The target is a TonB C-terminal domain-containing protein from Xanthomonadaceae.

Target sequence: MPACKTPAPDLSPFVVVVQLDAAGRIGRTWRKGNSPLSICVQKTLQGRQLPAPPQTPFLTSFELSFK

Starting antibody Fv, numbered sequentially along VH and VL: VH: EVQLVQSGAEVKKPGSSVKVSCKASGYTFSLYSISWVRQAPGQGLEWMGEIMPLVGYTYYAQKFQGRVTITADESTSTAYMELSSLRSEDTAVYYCARASGLVYGLFDYWGQGTLVTVSS VL: NFMLTQPHSVSESPGKTVTISCTRSSGSIGDDDVQWYQQRPGSAPTTVIYRDSERPSGVPDRFSGSIDSSSNSASLTISGLKTEDEADYYCQSGDDILQGAVFGGGTKLTVL

Every structure and outcome here is a computed prediction, not a laboratory result.

Problem: VH Ala99 grazes target Arg28, and VL Gln99 hydrogen-bonds to target Arg31. What is expected from mutating both to Tyr?

Solution: Binding is likely impaired, so the starting design remains the current lead. No reliable pose emerges. Crowding by either ring is plausible, but the trial cannot separate them.

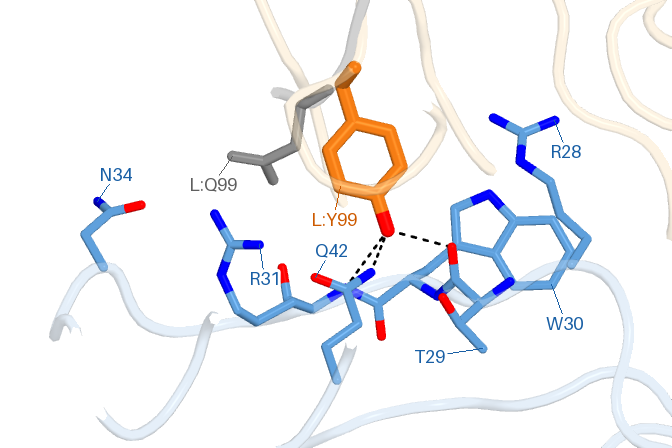
VL Gln99 to Tyr near target Arg31, with the old side chain gray, the new one orange and target residues blue. Only one of the repeated predictions is pictured each time, with dashes for its possible hydrogen bonds; the text follows the consensus of the predictions, so the two can differ.

Problem: VH Tyr57 in CDR-H2 rests against target Arg31 and Lys32, while VL Gly100 makes no lasting contact. Should VH Tyr57 to Phe with VL Gly100 to Arg boost binding?

Solution: Yes, a boost is predicted, and both carry forward. VH Phe57 adds target Val15 and Trp30, and VH Val55 reaches target Val17. Shedding the hydroxyl may suit this nonpolar patch, though VL Arg100, still without steady contact, could help indirectly.

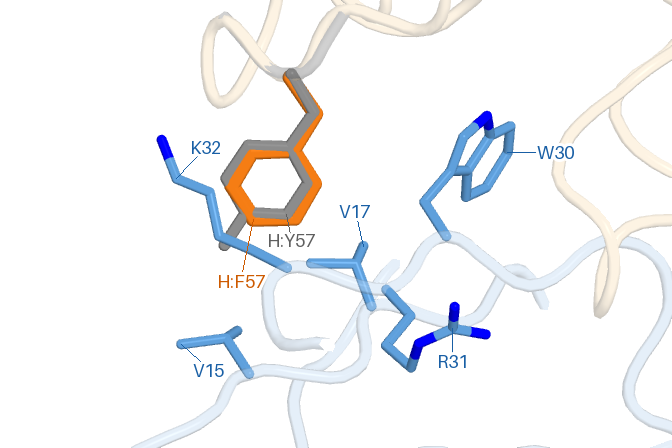
VH Tyr57 to Phe beside target Val15, Trp30, Arg31 and Lys32.

Problem: VH Ser33 in CDR-H1 hydrogen-bonds to target Trp30. VH Tyr59 lies against that ring and bonds to target Arg31's backbone. How is binding affected by VH Ser33 to Phe with Tyr59 to Thr?

Solution: Very negatively, in the prediction, with no dependable pose. Phenylalanine may be too bulky here, and threonine too short to replace tyrosine.

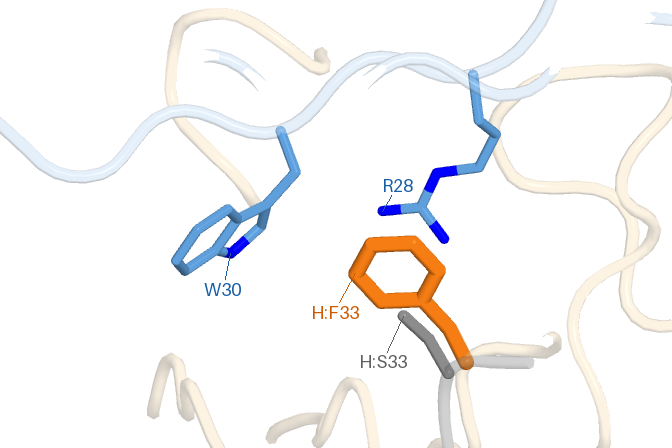
VH Ser33 to Phe near target Arg28 and Trp30.

Problem: VH Tyr32 touches target Pro57, and VH Ser33 bonds to target Trp30. What consequence does VH Tyr32 to Phe with Ser33 to Ile have?

Solution: Predicted binding becomes much weaker, and the pose is uncertain. A second bulky replacement suggests limited room at VH position 33, although its neighbor changes too.

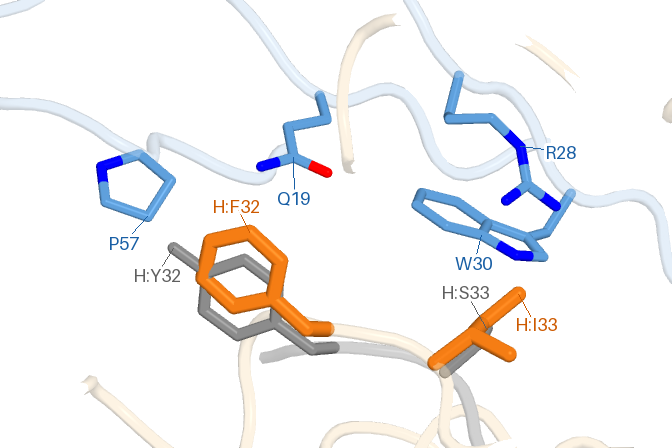
VH Tyr32 to Phe and Ser33 to Ile near target Trp30 and Pro57.

Problem: In CDR-H3, VH Ser100 brushes target Arg28, and VH Leu102 packs against target Gln19 and Asp21. What is expected from VH Ser100 to Glu with Leu102 to Asn?

Solution: Binding is likely impaired. VH Glu100 finds no steady partner, VH Asn102 keeps only target Asp21, and VL Asp96 trades bonds to target Arg28 and Thr29 for others. Reduced packing may contribute.

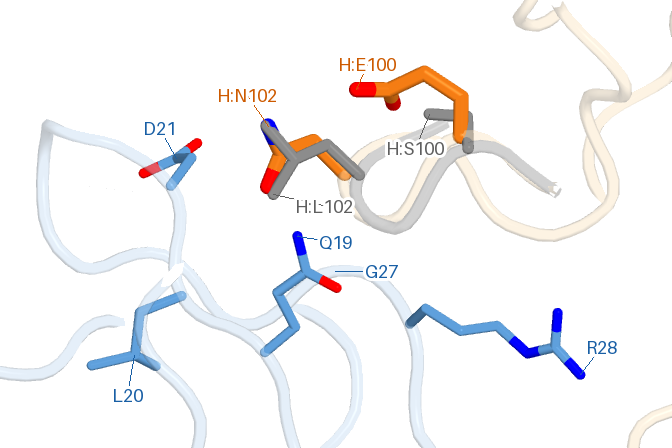
VH Ser100 to Glu and Leu102 to Asn near target Gln19, Asp21 and Arg28.

Problem: VH Leu54 meets target Leu59, and VH Tyr59 holds target Trp30 and Arg31. Should VH Leu54 to Tyr with Tyr59 to Pro boost binding?

Solution: No, expect a decline. VH Tyr54 retains target Leu59, but the proline loses both partners, and VH Glu50 loses its hydrogen bond to target Trp30. Those losses probably matter most.

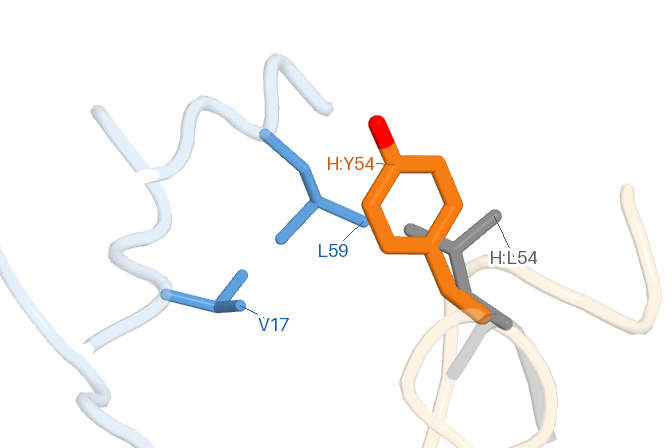
VH Leu54 to Tyr near target Val17 and Leu59.

Problem: VH Ser33 bonds to target Trp30, while VH Asp108 has no steady contact. How is binding affected by VH Ser33 to Ala with Asp108 to Glu?

Solution: Positively, by prediction, and both join the current lead. VH Ala33 packs against target Trp30, although VL Asp96 loses bonds to target Arg28 and Thr29. A methyl group may suit the ring better than a hydroxyl. VH Glu108 makes no lasting contact but could contribute.

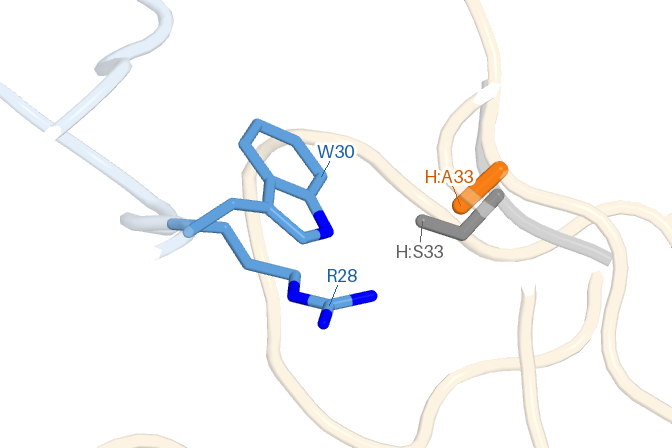
VH Ser33 to Ala beside target Arg28 and Trp30.

Problem: VH Met52 rests on target Trp30, and VH Gly101 bonds backbone to backbone with target Arg28. What follows from VH Met52 to Val with Gly101 to Leu?

Solution: Modelled binding becomes much weaker. The valine keeps target Trp30, but VH Phe57 loses it. The leucine meets target Gln19 and Pro57 without the backbone bond, suggesting that glycine permits a closer approach.

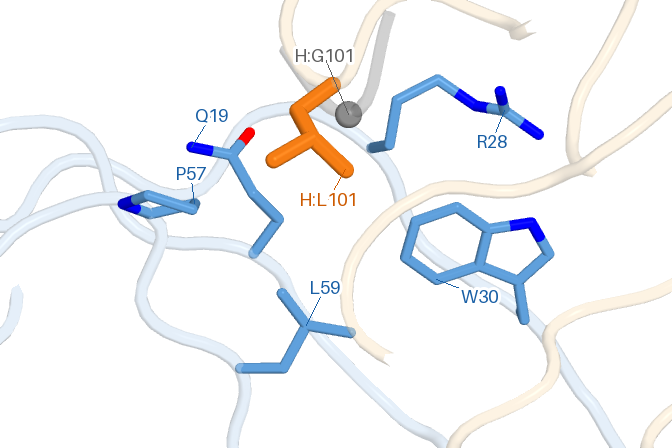
VH Gly101 to Leu near target Gln19, Arg28 and Pro57.

Problem: VH Ala33 contacts target Trp30, and VH Tyr104 leans on target Arg28. What is expected from VH Ala33 to Asp with Tyr104 to Phe?

Solution: Binding is likely to be greatly impaired. The phenylalanine retains its contact. The aspartate bonds to target Trp30 and forms a salt bridge with target Arg28, while VH Glu50 loses its own. The two acids may compete, and burying another charge is costly.

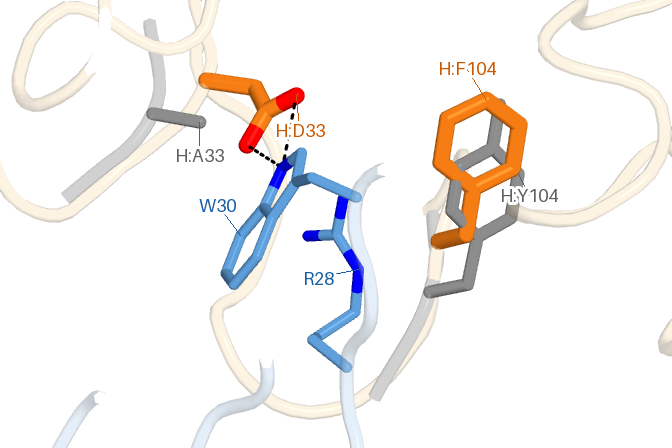
VH Ala33 to Asp and Tyr104 to Phe near target Arg28 and Trp30.

Problem: VH Leu54 touches target Leu59, and VH Leu102 covers target Gln19 and Asp21. Should VH Leu54 to Ile with Leu102 to Asp boost binding?

Solution: No, expect a steep decline. The isoleucine keeps its partner, but the aspartate only grazes target Asp21, and VH Gly101's backbone bond disappears. Lost packing and like charges may unsettle CDR-H3.

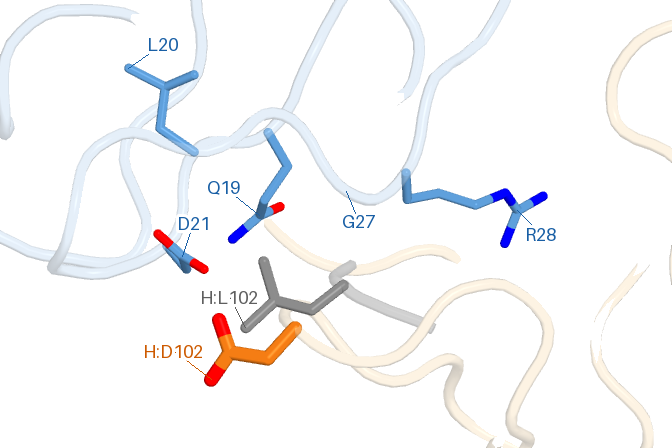
VH Leu102 to Asp near target Gln19 and Asp21.

Problem: VH Met52 sits on target Trp30, and VH Leu102 on target Gln19 and Asp21. How is binding affected by VH Met52 to Gly with Leu102 to Asn?

Solution: Negatively, as modelled. Both replacements hardly reach the target, and VH Gly101 bonds to target Gln19 instead of Arg28. VH Pro53 gains target Trp30 and Leu59, perhaps cushioning the loss.

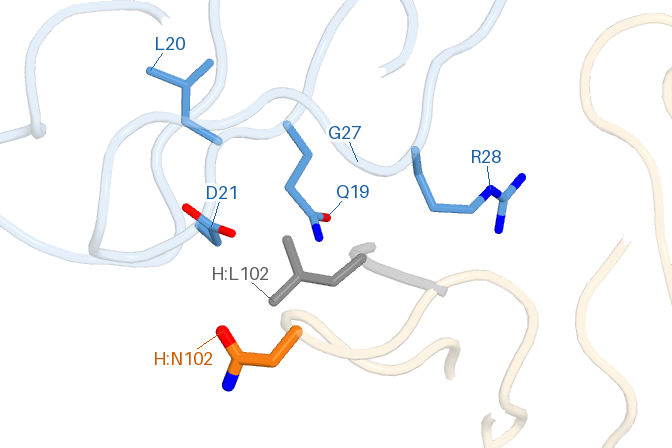
VH Leu102 to Asn near target Gln19, Asp21 and Arg28.

Problem: Starting from those same contacts, what consequence does VH Met52 to Ser with Leu102 to Asn have?

Solution: Predicted binding becomes much weaker. The serine still meets target Trp30, but the asparagine only skims target Asp21, and VH Gly101's backbone bond is lost. Bonds regained by VL Asp96 apparently cannot compensate.

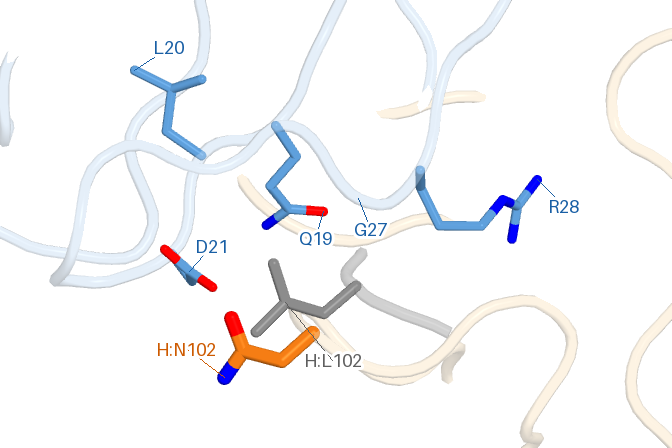
VH Leu102 to Asn beside target Asp21, Gly27 and Arg28.

Problem: VH Glu50 in CDR-H2 forms a salt bridge with target Arg28 and hydrogen-bonds to target Trp30. What is expected from VH Glu50 to Arg?

Solution: Binding is likely to be severely impaired, and no reliable pose emerges. This lone mutation probably replaces attraction to target Arg28 with repulsion and extra bulk.

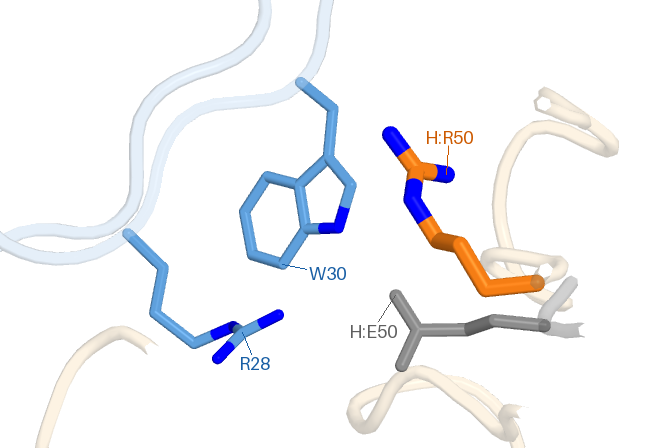
VH Glu50 to Arg near target Arg28 and Trp30.

Problem: VH Leu102 contacts target Gln19 and Asp21, while VL Gln99 in CDR-L3 now just brushes target Arg28, Thr29 and Trp30. Should VH Leu102 to Asp with VL Gln99 to Tyr boost binding?

Solution: No, expect little change, and the current lead stays. The tyrosine hydrogen-bonds to target Gln42 and the backbones of target Thr29 and Arg31, possibly offsetting repulsion between the aspartate and target Asp21.

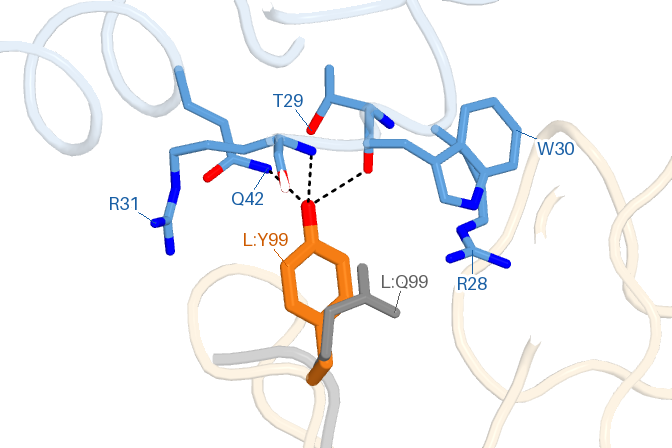
VL Gln99 to Tyr near target Thr29, Arg31 and Gln42.

Problem: VH Tyr104 in CDR-H3 lies against target Arg28. How is binding affected by VH Tyr104 to Asn?

Solution: Positively, by prediction, so it joins the current lead. The asparagine only grazes target Gly27, Arg28 and Gln46, but VL Asp96 recovers its salt bridge to target Arg28 and its bond to target Thr29's backbone. Removing the ring may let these partners settle together.

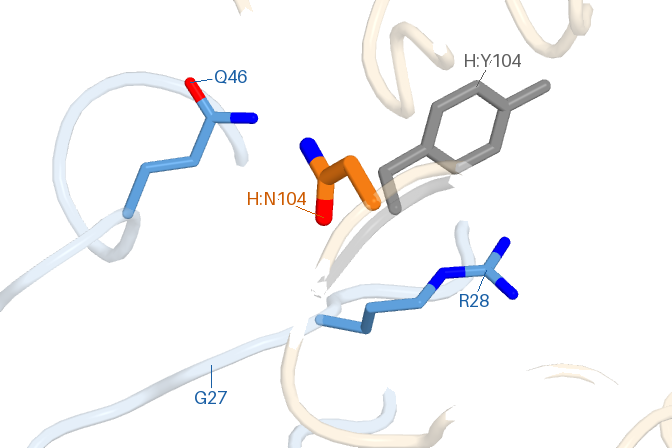
VH Tyr104 to Asn near target Gly27, Arg28 and Gln46.

Problem: VH Leu102 covers target Gln19 and Asp21, and VL Gln99 now touches target Arg31 and bonds to its backbone. What follows from VH Leu102 to Asp with VL Gln99 to Arg?

Solution: Computed binding becomes much weaker. Neither replacement holds the target firmly, VH Gly101 loses its bond to target Arg28, and VL Arg100 approaches that like charge. Both CDR3 loops probably suffer.

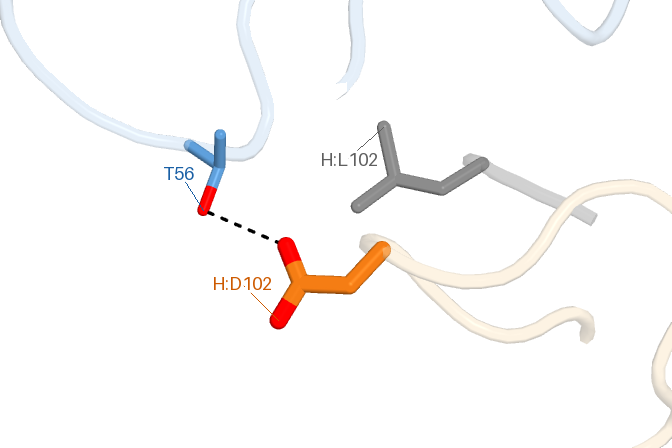
VH Leu102 to Asp with target Thr56, the old binder overlaid on the new pose.

Problem: VH Met52 contacts target Trp30, and VH Leu102 contacts target Gln19 and Asp21. What is expected from VH Met52 to Ser with Leu102 to Ala?

Solution: Binding is likely to be greatly impaired. The serine retains target Trp30, but the alanine has no steady partner, and VH Gly101's backbone bond disappears again. Leucine's bulk may brace this loop, though it never changes alone.

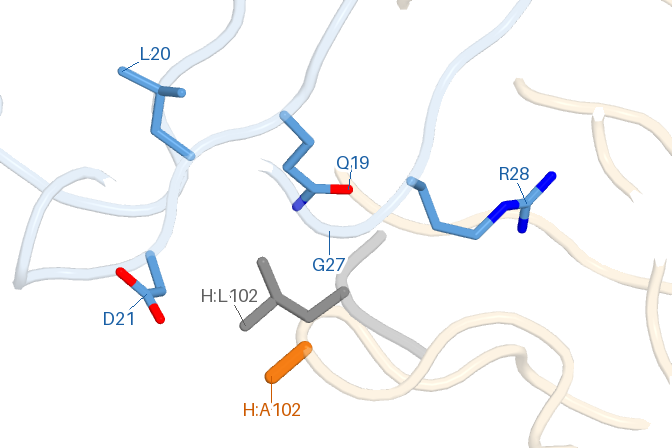
VH Leu102 to Ala near target Gln19, Asp21 and Arg28.

The best design overall carries VH Ser33 to Ala, Tyr57 to Phe, Tyr104 to Asn and Asp108 to Glu, plus VL Gly100 to Arg. It has a confidently modelled interface and is predicted to bind far better than the start.

Final sequence: VH: EVQLVQSGAEVKKPGSSVKVSCKASGYTFSLYAISWVRQAPGQGLEWMGEIMPLVGFTYYAQKFQGRVTITADESTSTAYMELSSLRSEDTAVYYCARASGLVNGLFEYWGQGTLVTVSS VL: NFMLTQPHSVSESPGKTVTISCTRSSGSIGDDDVQWYQQRPGSAPTTVIYRDSERPSGVPDRFSGSIDSSSNSASLTISGLKTEDEADYYCQSGDDILQRAVFGGGTKLTVL

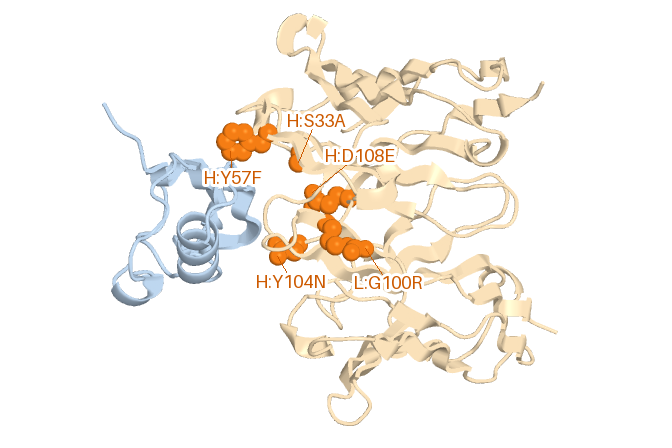
The final complex, with the target pale blue, the binder pale orange and mutated side chains as orange spheres.

The predictions favor a binder built around the target strand from Arg28 to Lys32. Target Arg28 wants an acid at VH 50 and a backbone bond from VH Gly101, with leucine at VH 102 covering target Gln19 and Asp21. Target Trp30 appears to prefer a small, uncharged residue at VH 33, methionine at VH 52 and aromatic rings at VH 57 and 59. VL Asp96, Ile97 and Gln99 hold the same strand, the first two also reaching the target helix, and asparagine is favored over tyrosine at VH 104.

The clearest thing to avoid is arginine at VH 50. Paired mutations also argue against bulk or charge at VH 33, proline at VH 59, a large side chain at VH 101, and small or polar residues at VH 102.